# Side-chain replacements in a minibinder against a mycobacterial TilS domain

The starting design was a helical minibinder of 94 residues, modelled against the TilS substrate binding domain protein from Mycobacterium.

Target sequence: MREDTDLIDTIAARALTAAAAGSGLDTAALTALPGPVRRRVIRRWLLAGGATGLTDKQIRGVDALVTDWHGQGGVAVGSASRGQRLFAGRRDCVLSLRLEPVGKPI

Starting binder sequence: MSPMEKFVDGLKKMYKKFVKAAKKIAKDPNLSPATKKKKLRDAREDFNDKASYYIENFFDALNDPDLDDLEDAYKKSVYKEAGKFYKKMKKLVS

A model of the two together, with the target as the first chain:
């Protein structure tokens, strides 16, 4: 029996390339994707950017920046870099990923 | 103060900074209305990003999945308050 996840992963890899906007992702290209494919693209993008310990909640949070955008804040995810986390955010129509030190803002 | 009280106090201070910055933008005589609107949008989104990171770091340190709904409630509350104030300031510049 063939696993549907292998097909979705193949489609997501191609869709990731197509949605690339520099180091970020074009949200318009992501909006056009079926939900399962779109979330796999987001996961691949986060992993490629160095994310660790990704949870379904974090992936859904980033997906909401695409599908339910109201100017809300981005999502912090783990990174391999000590004392730092990755932060996935949105400005205009582009998702971005940046490394941020852990600590409270002043 | 307890850790929760310090967290809430920090969040209030961040919000006050946003409010002060937004008022300054709205009343700046050297900025066009279009530039004011763009800067107000950026300030709101910058606050929302900083608040999200602050909230997530606090609740991740507690490491208690039973608090996920409370974490989400804090996020939704600060986005709502910042959104309301942003709209109030945007009305002043139109």
């Amino acid at each position: 029996m063939r696993e549907d996840t292998d097909l979705i992963d193949t489609i997501a890899a191609r869709a990731l390339t197509a949605a690339a906007a520099g180091s970020g992702l074009d949200t318009a290209a992501l909006t056009a994707l079926p939900g399962p494919v779109r979330r796999r693209v987001i996961r691949r993008w986060l992993l490629a950017g160095g994310a660790t310990g990704l949870t379904d909640k974090q992936i859904r949070g980033v997906d909401a920046l695409v599908t339910d955008w109201h100017g809300q804040g981005g999502v912090a995810v783990g990174s391999a870099s000590r004392g730092q986390r990755l932060f996935a955010g949105r400005r205009d129509c582009v998702l971005s990923l940046r490394l941020e030190p852990v600590g409270k803002p002043i | 103060m307890s850790p929760m009280e310090k967290f809430v106090d920090g969040l209030k201070k961040m919000y006050k900074k946003f409010v002060k910055a937004a008022k300054k933008i709205a009343k700046d005589p050297n900025l066009s209305p279009a530039t004011k609107k763009k800067k107000l949008r950026d300030a709101r989104e910058d606050f929302n990003d900083k608040a999200s990171y602050y909230i997530e770091n606090f609740f991740d340190a507690l490491n208690d999945p039973d608090l996920d709904d409370l974490e989400d409630a804090y996020k939704k509350s600060v986005y709502k308050e910042a959104g309301k104030f942003y709209k109030k300031m945007k009305k002043l510049v139109s």

The binder's second helix lay across the target's W69–G74 loop and the strand residues A76, R85, F87, R91, E100 and P101. Its third helix reached the same loop and target K57, while its first helix touched target P105.

All structures and binding outcomes described here were computed, not measured. Each step made one or more replacements in the parent sequence, meaning the best binder up to that point, and was compared with it.

## 1. S52L, Y53L and D72Q

Binder S52 lay against target G73 and hydrogen-bonded to the G74 backbone. Binder Y53 packed against target A76, R85, F87, E100 and P101, bonding to the backbone of the last two, and binder D72 formed a salt bridge with target K57.

Predicted affinity decreased sharply, and no reliable binding pose emerged. Leucine could supply neither tyrosine's broad ring nor its hydroxyl, although the other replacements may have shared the blame.

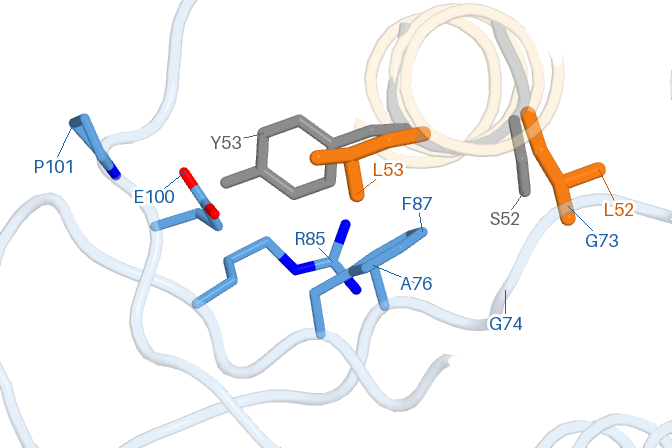
Y53L and S52L laid onto the parent's pose near target G73, G74, F87 and E100, with old side chains gray, new ones orange and target residues blue. Throughout, dashed lines are the polar contacts of just the one model drawn; a bond that most other predictions lack is treated as absent in the text.

## 2. D42Y, D49Y and Y79I

Binder D42 only grazed target R91, whereas D49 formed a salt bridge with it, touched target F87 and bonded to the target G74 backbone. Binder Y79 rested on target Q72 and G73, with a hydrogen bond to the G73 backbone.

The modelled interface deteriorated severely, leaving the binder's placement uncertain. Removing acids near R91 and an aromatic ring from the loop could each have contributed.

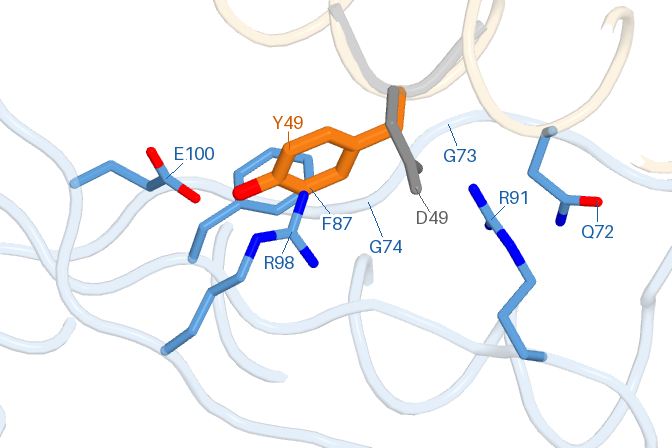
D49Y superimposed on the parent's pose, beside target G74, F87 and R91.

## 3. M14R, K17L and Y53K

Binder M14 touched target P105, K17 had no lasting contact, and Y53 covered the target strands around F87.

A large decrease in predicted affinity followed, with no dependable pose. Lysine at 53 would bring a positive charge near target R85 in place of a packing ring, a plausible cause that was not tested alone.

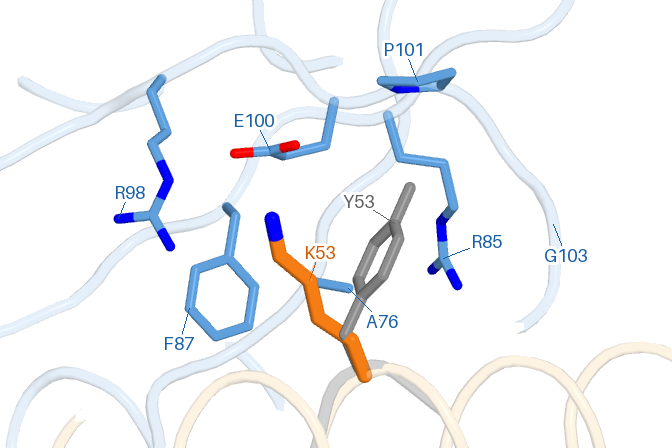
Y53K overlaid on the parent's pose, near target A76, R85, F87 and E100.

## 4. D49H

This replacement changed only the binder aspartate linking target G74, F87 and R91.

The modelled interface deteriorated greatly, and the complex could not be placed with confidence. Histidine is bulkier and lacks the negative charge, which suggested that the site favored a compact carboxylate able to pair with arginine and accept a backbone hydrogen bond.

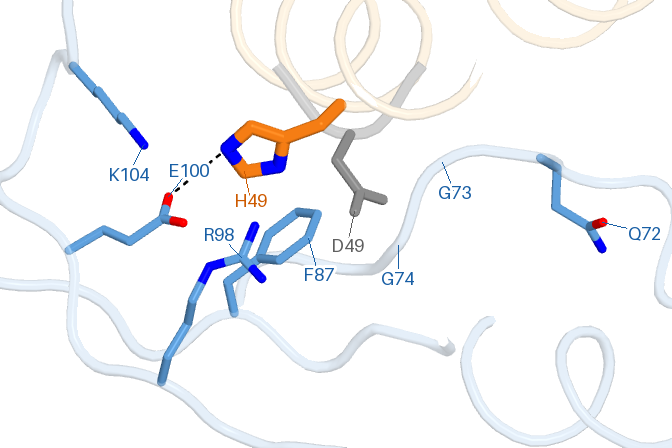
D49H with target G73, G74, F87 and R98.

## 5. E45R, D46E and D72E

Binder E45 lay against target W69 and R91, D46 made marginal contact with R91, and D72 paired with target K57.

Predicted affinity decreased steeply, and no convincing pose remained. Two replacements merely lengthened an acid, so repulsion between the new arginine and target R91 was the likeliest, though unconfirmed, explanation.

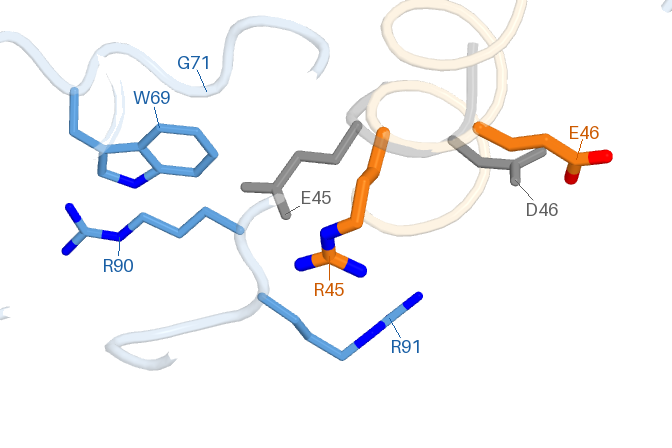
E45R and D46E beside target W69, G71, R90 and R91.

## 6. E45F, D49F and D60E

Binder E45 and D49 both contacted target R91, while binder D60 formed a salt bridge with target R85.

The result was a major deterioration of the modelled interface, without a settled pose. Loss of D49 may have sufficed, as in step 4, so little could be inferred about the other replacements.

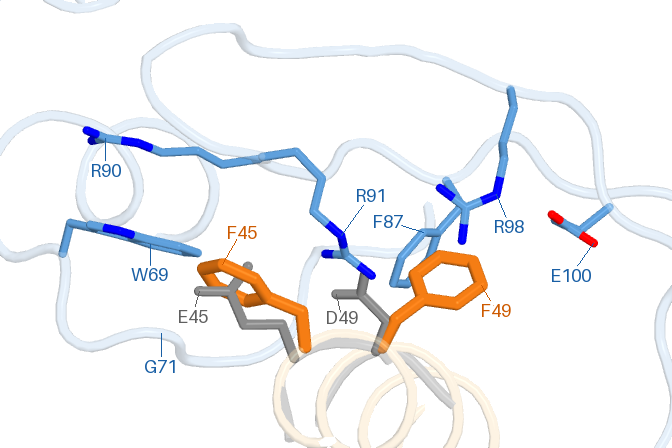
D49F and E45F placed on the parent's pose, near target W69, F87 and R91.

## 7. Y54E

Binder Y54 packed against P105, near the target's C terminus.

Predicted affinity decreased markedly, and the binding arrangement became uncertain. Glutamate is a poor substitute for a ring against proline, but so limited a contact hardly explained the size of the effect. The tyrosine may also have supported the binder's own helix packing.

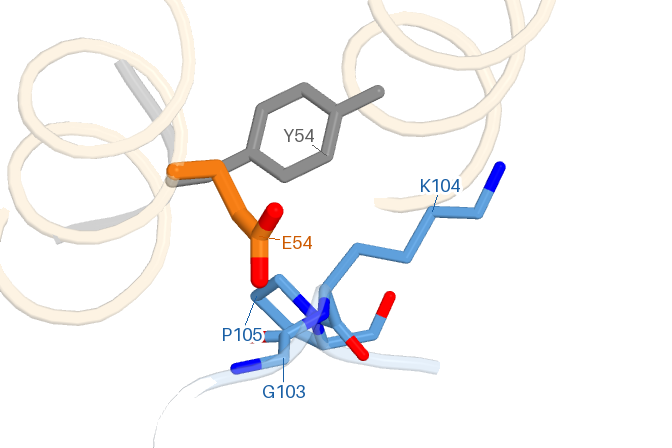
Y54E laid onto the parent's pose, next to target G103, K104 and P105.

## 8. N48F, D49G and E71K

Binder N48 hydrogen-bonded to the backbone of target G71, D49 joined the target loop to R91, and binder E71 paired with target K57.

The modelled interface deteriorated drastically and gave no trustworthy pose. Each replacement removed a polar partner, glycine tends to destabilize helices, and the new lysine could repel target K57. These effects could not be separated.

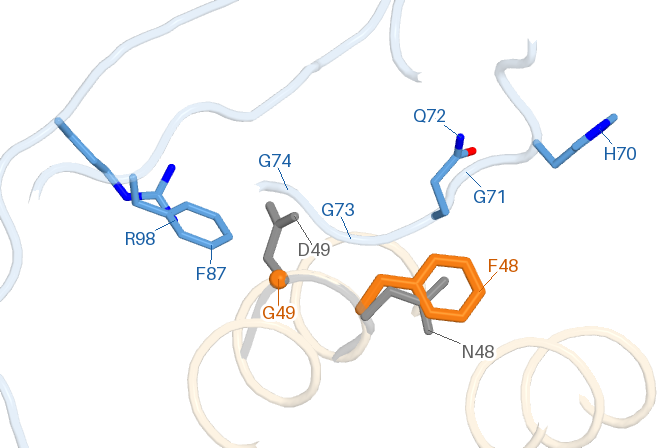
D49G and N48F superimposed on the parent's pose, along target H70–G74 and F87.

## 9. K17E, Y53D and Y54F

Binder K17 had no regular partner, Y53 spanned target residues including F87 and E100, and Y54 met target P105.

Predicted affinity again decreased heavily, with no well-defined pose. Aspartate at 53 would offer little packing surface and put a negative charge near target E100, probably a greater disturbance than losing the Y54 hydroxyl.

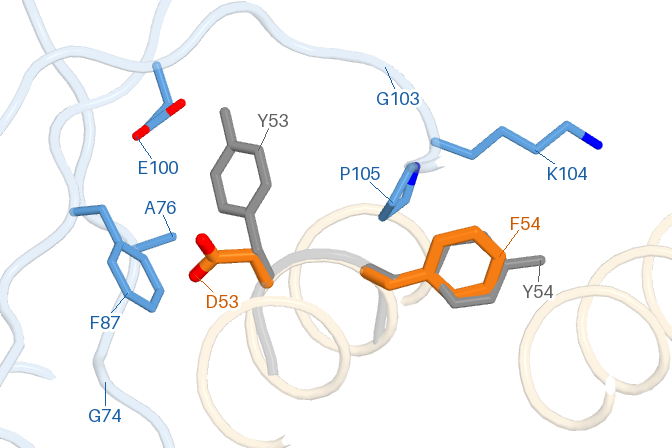
Y53D and Y54F overlaid on the parent's pose, near target F87, E100 and P105.

## 10. Y79L

From the binder's third helix, Y79 covered target Q72 and G73 and bonded to the G73 backbone.

This replacement alone made the modelled interface deteriorate substantially, and no reliable pose was found. Glycine leaves the backbone exposed, and a flat ring with a hydroxyl probably matched that surface better than a branched aliphatic chain.

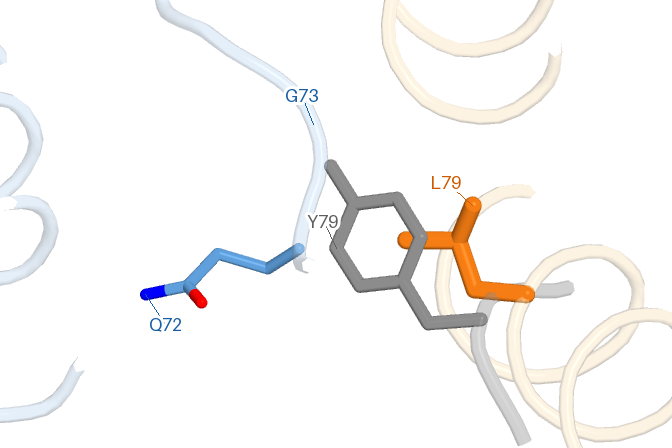
Y79L beside target Q72 and G73.

## 11. D49S, E71F and D72N

Binder D49 paired with target R91, and binder E71 and D72 with target K57.

There was a large decrease in predicted affinity, and the pose was left unresolved. Neutralizing these acids removed charge pairing at two separate sites. Serine, though small and polar, could not reproduce the D49 salt bridge, but its share of the loss was unknown.

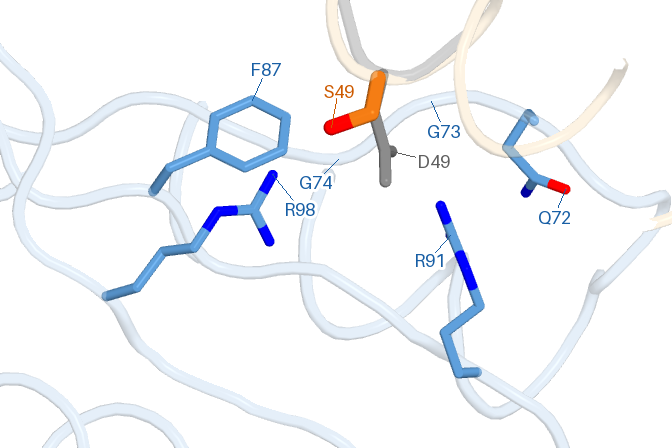
D49S placed on the parent's pose, near target G74, F87 and R91.

## 12. E56Q

Binder E56, on the second helix, hydrogen-bonded to the backbone of target A76.

Predicted affinity increased greatly, and this variant became the parent sequence. Q56 kept the A76 bond, added one to the target G74 backbone, and packed against target V75 and A76. Unlike a carboxylate, an amide both donates and accepts hydrogen bonds, which probably suited the exposed backbone at this strand edge. It would also cost less to shield from water.

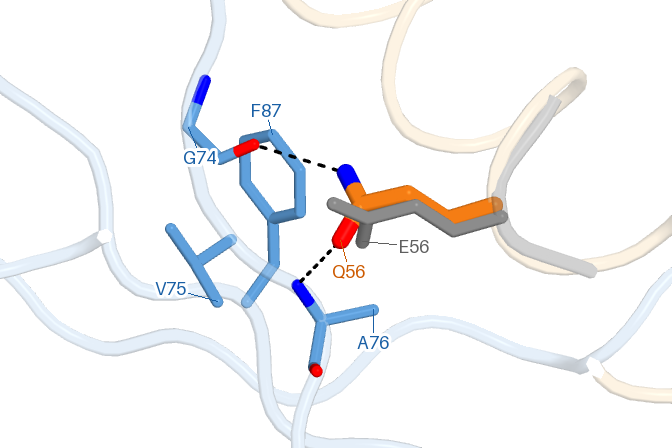
E56Q with target G74, V75, A76 and F87.

## 13. E45Y, Y53F and N57D

In the new parent, binder E45 formed a salt bridge with target R91. Binder Y53 still bonded to the target E100 and P101 backbone, and binder N57 hydrogen-bonded to target R85.

The modelled interface deteriorated. Y45 touched target G71, and F53 kept the ring packing but lost its hydrogen bonds. D57 met target V102 and the G103 backbone instead of R85. Binder Q56 also lost target G74 and V75, and binder R44 its bond to the target H70 backbone. Together, these lost contacts probably outweighed the new ones.

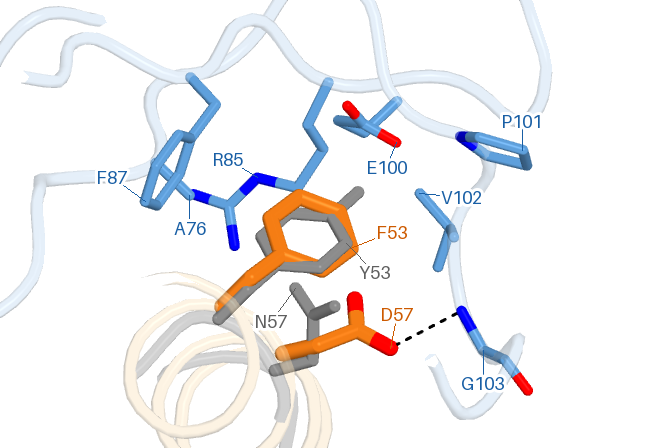
Y53F and N57D among target R85, F87, E100, P101, V102 and G103.

## 14. K17R, Y53F and N57D

Binder K17 had no persistent target contact, Y53 both packed and hydrogen-bonded on the target strands, and N57 engaged target R85.

Predicted affinity decreased sharply. Yet R17 reached target I106, F53 extended its packing to target V102, and D57 formed a salt bridge with target R85 while contacting V102 and the G103 backbone. The contacts did not readily account for so large a loss. The missing Y53 hydroxyl was a candidate here and in step 13, but N57D accompanied it both times.

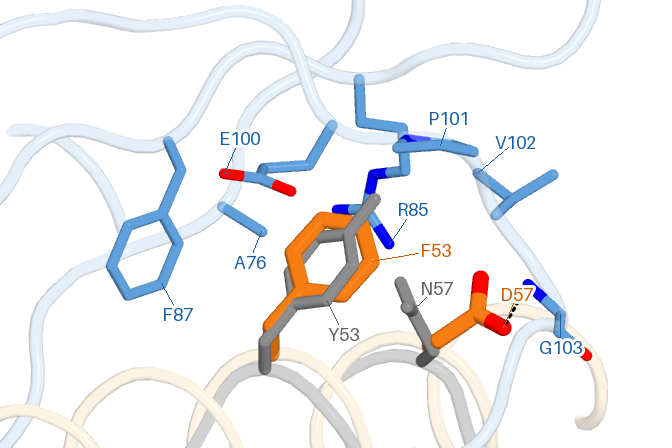
Y53F and N57D shown with target A76, R85, F87 and E100–G103.

## 15. N57Y

The side chain of binder N57 hydrogen-bonded to target R85.

Predicted affinity decreased. Y57 packed against target V102 and G103 without bonding to R85. Binder Y53 lost its bond to the target E100 backbone, and Q56 lost target G74 and V75. The larger ring apparently gained peripheral packing at the expense of its neighbors' fit.

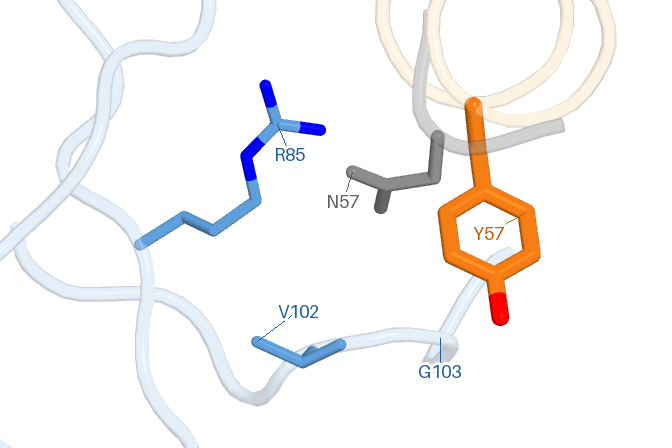
N57Y near target R85, V102 and G103.

## 16. E45D, D49V and Y79S

Binder E45 and D49 both formed salt bridges with target R91, and Y79 lay over target Q72 and G73.

The modelled interface deteriorated severely, and the binder shifted. D45 scarcely reached R91, V49 retained only packing on target F87, and S79 touched target G71. Binder S52 moved its backbone bond from target G74 to G73, Y53 left F87, and R44 lost target H70. New contacts from binder D60 and D68 to target K57 did not compensate. Steps 4 and 10 suggested that losing either D49 or Y79 could have been enough.

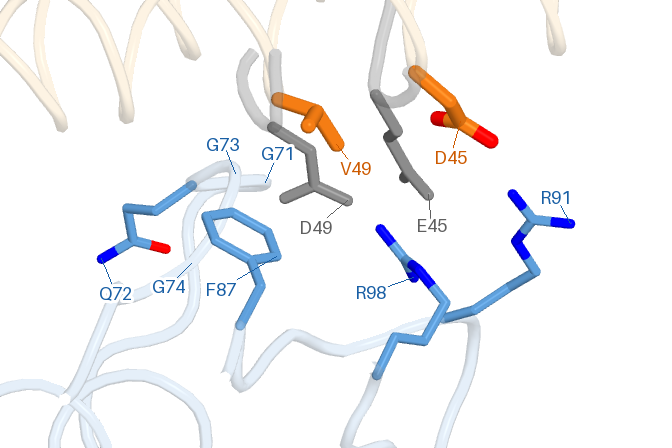
D49V and E45D with target G71–G74, F87 and R91.

## 17. E45Y, K50E and S52A

Binder E45 paired with target R91, K50 had no stable target contact, and S52 touched target G73 and bonded to the G74 backbone.

Predicted affinity increased, and these replacements joined E56Q in the parent sequence. Y45 packed against target W69, G71 and R91, while binder D42 and D46 took up salt bridges with R91. A52 kept the G73 contact without the hydrogen bond, E50 stayed clear of the target, and binder R44 lost its bond to target H70.

The ring may have added packing while nearby acids took over the charge pairing. Alanine also favors helices, and K50E made the binder more negative near an arginine-rich surface. No replacement could be credited alone, particularly since E45Y had also featured in the deterioration at step 13.

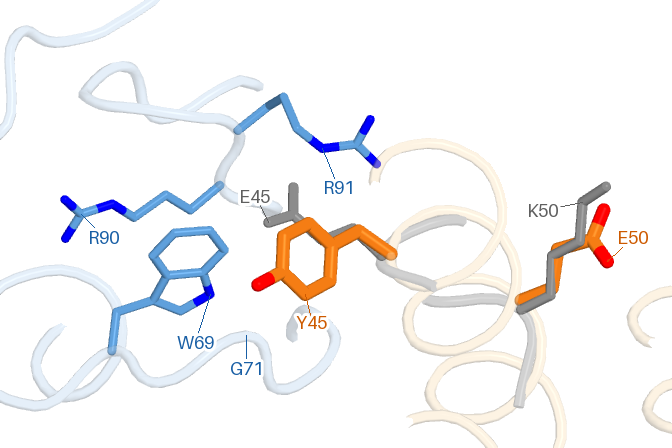
E45Y and K50E with target W69, G71, R90 and R91.

## 18. K17R

Binder K17, on the first helix, still lacked a consistent target partner.

Predicted affinity was essentially unchanged, and the parent sequence was retained. R17 touched target I106, but this contact at the chain's end apparently contributed little. Although the parent differed, this made K17R an unlikely main cause of the loss in step 14.

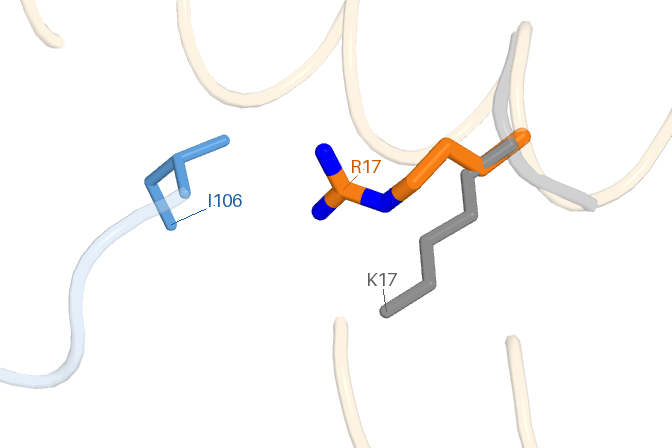
K17R beside target I106.

## 19. Y86L

Binder Y86 sat on the third helix without any sustained target contact.

The modelled interface deteriorated. L86 likewise stayed clear of the target, but binder Q56 lost its bond to target G74 and its packing on V75, as in steps 13 and 15. The effect was presumably indirect, perhaps through altered packing between the binder's helices.

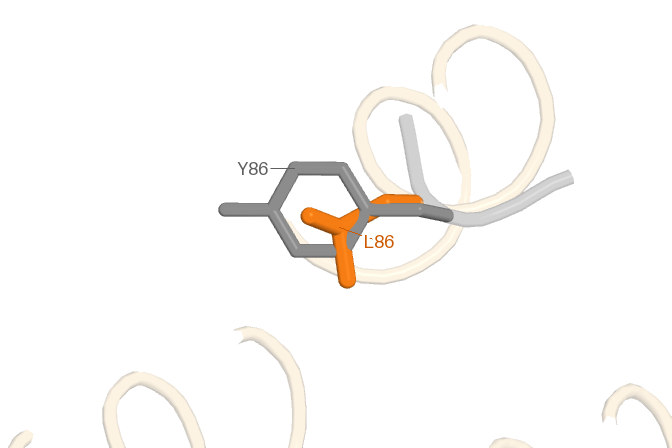
Y86L, with no target residue close enough to be drawn.

## The resulting design and the target's preferences

The best design came from step 17 and carried E45Y, K50E, S52A and E56Q. Its interface was modelled with confidence, and its predicted affinity was far higher than that of the starting design.

Final binder sequence: MSPMEKFVDGLKKMYKKFVKAAKKIAKDPNLSPATKKKKLRDARYDFNDEAAYYIQNFFDALNDPDLDDLEDAYKKSVYKEAGKFYKKMKKLVS

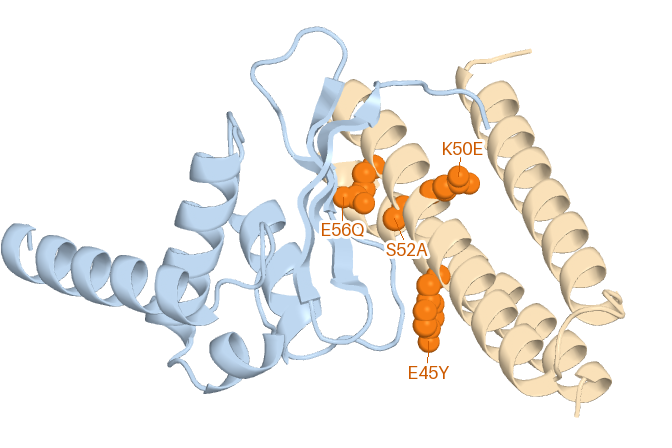
The whole final complex, with the target pale blue, the binder pale orange and side chains that differ from the start as orange spheres.

The predictions favored side chains matched to the target's exposed backbone from G71 to A76. The clearest cases were glutamine at binder position 56, bonding to G74 and A76, and tyrosine at 79, covering Q72 and G73. Binder N48 also bonded to this stretch, and both serine and alanine fitted at 52. On the strands, the favored arrangement kept binder Y53, with its ring against target F87 and its hydroxyl available to the E100–P101 backbone, although Y53 was never replaced alone.

The predictions also favored acids facing the target's basic residues. Binder D49 paired with target R91, supported by D42 and D46, and every variant lacking D49 fared much worse. Binder D60 and the amide of N57 met target R85, binder D68 and E71 met target K57, and binder R41 supplied the opposite charge to target D92. Tyrosine at binder position 45 suited the W69–R91 patch when combined with K50E and S52A.

Changes to avoid, by these predictions, included removing D49, placing a bulky ring at binder position 57, and exchanging the tyrosines at 54, 79 or 86 for the non-aromatic residues tried. Extra contacts with the target's C-terminal tail brought no evident predicted benefit.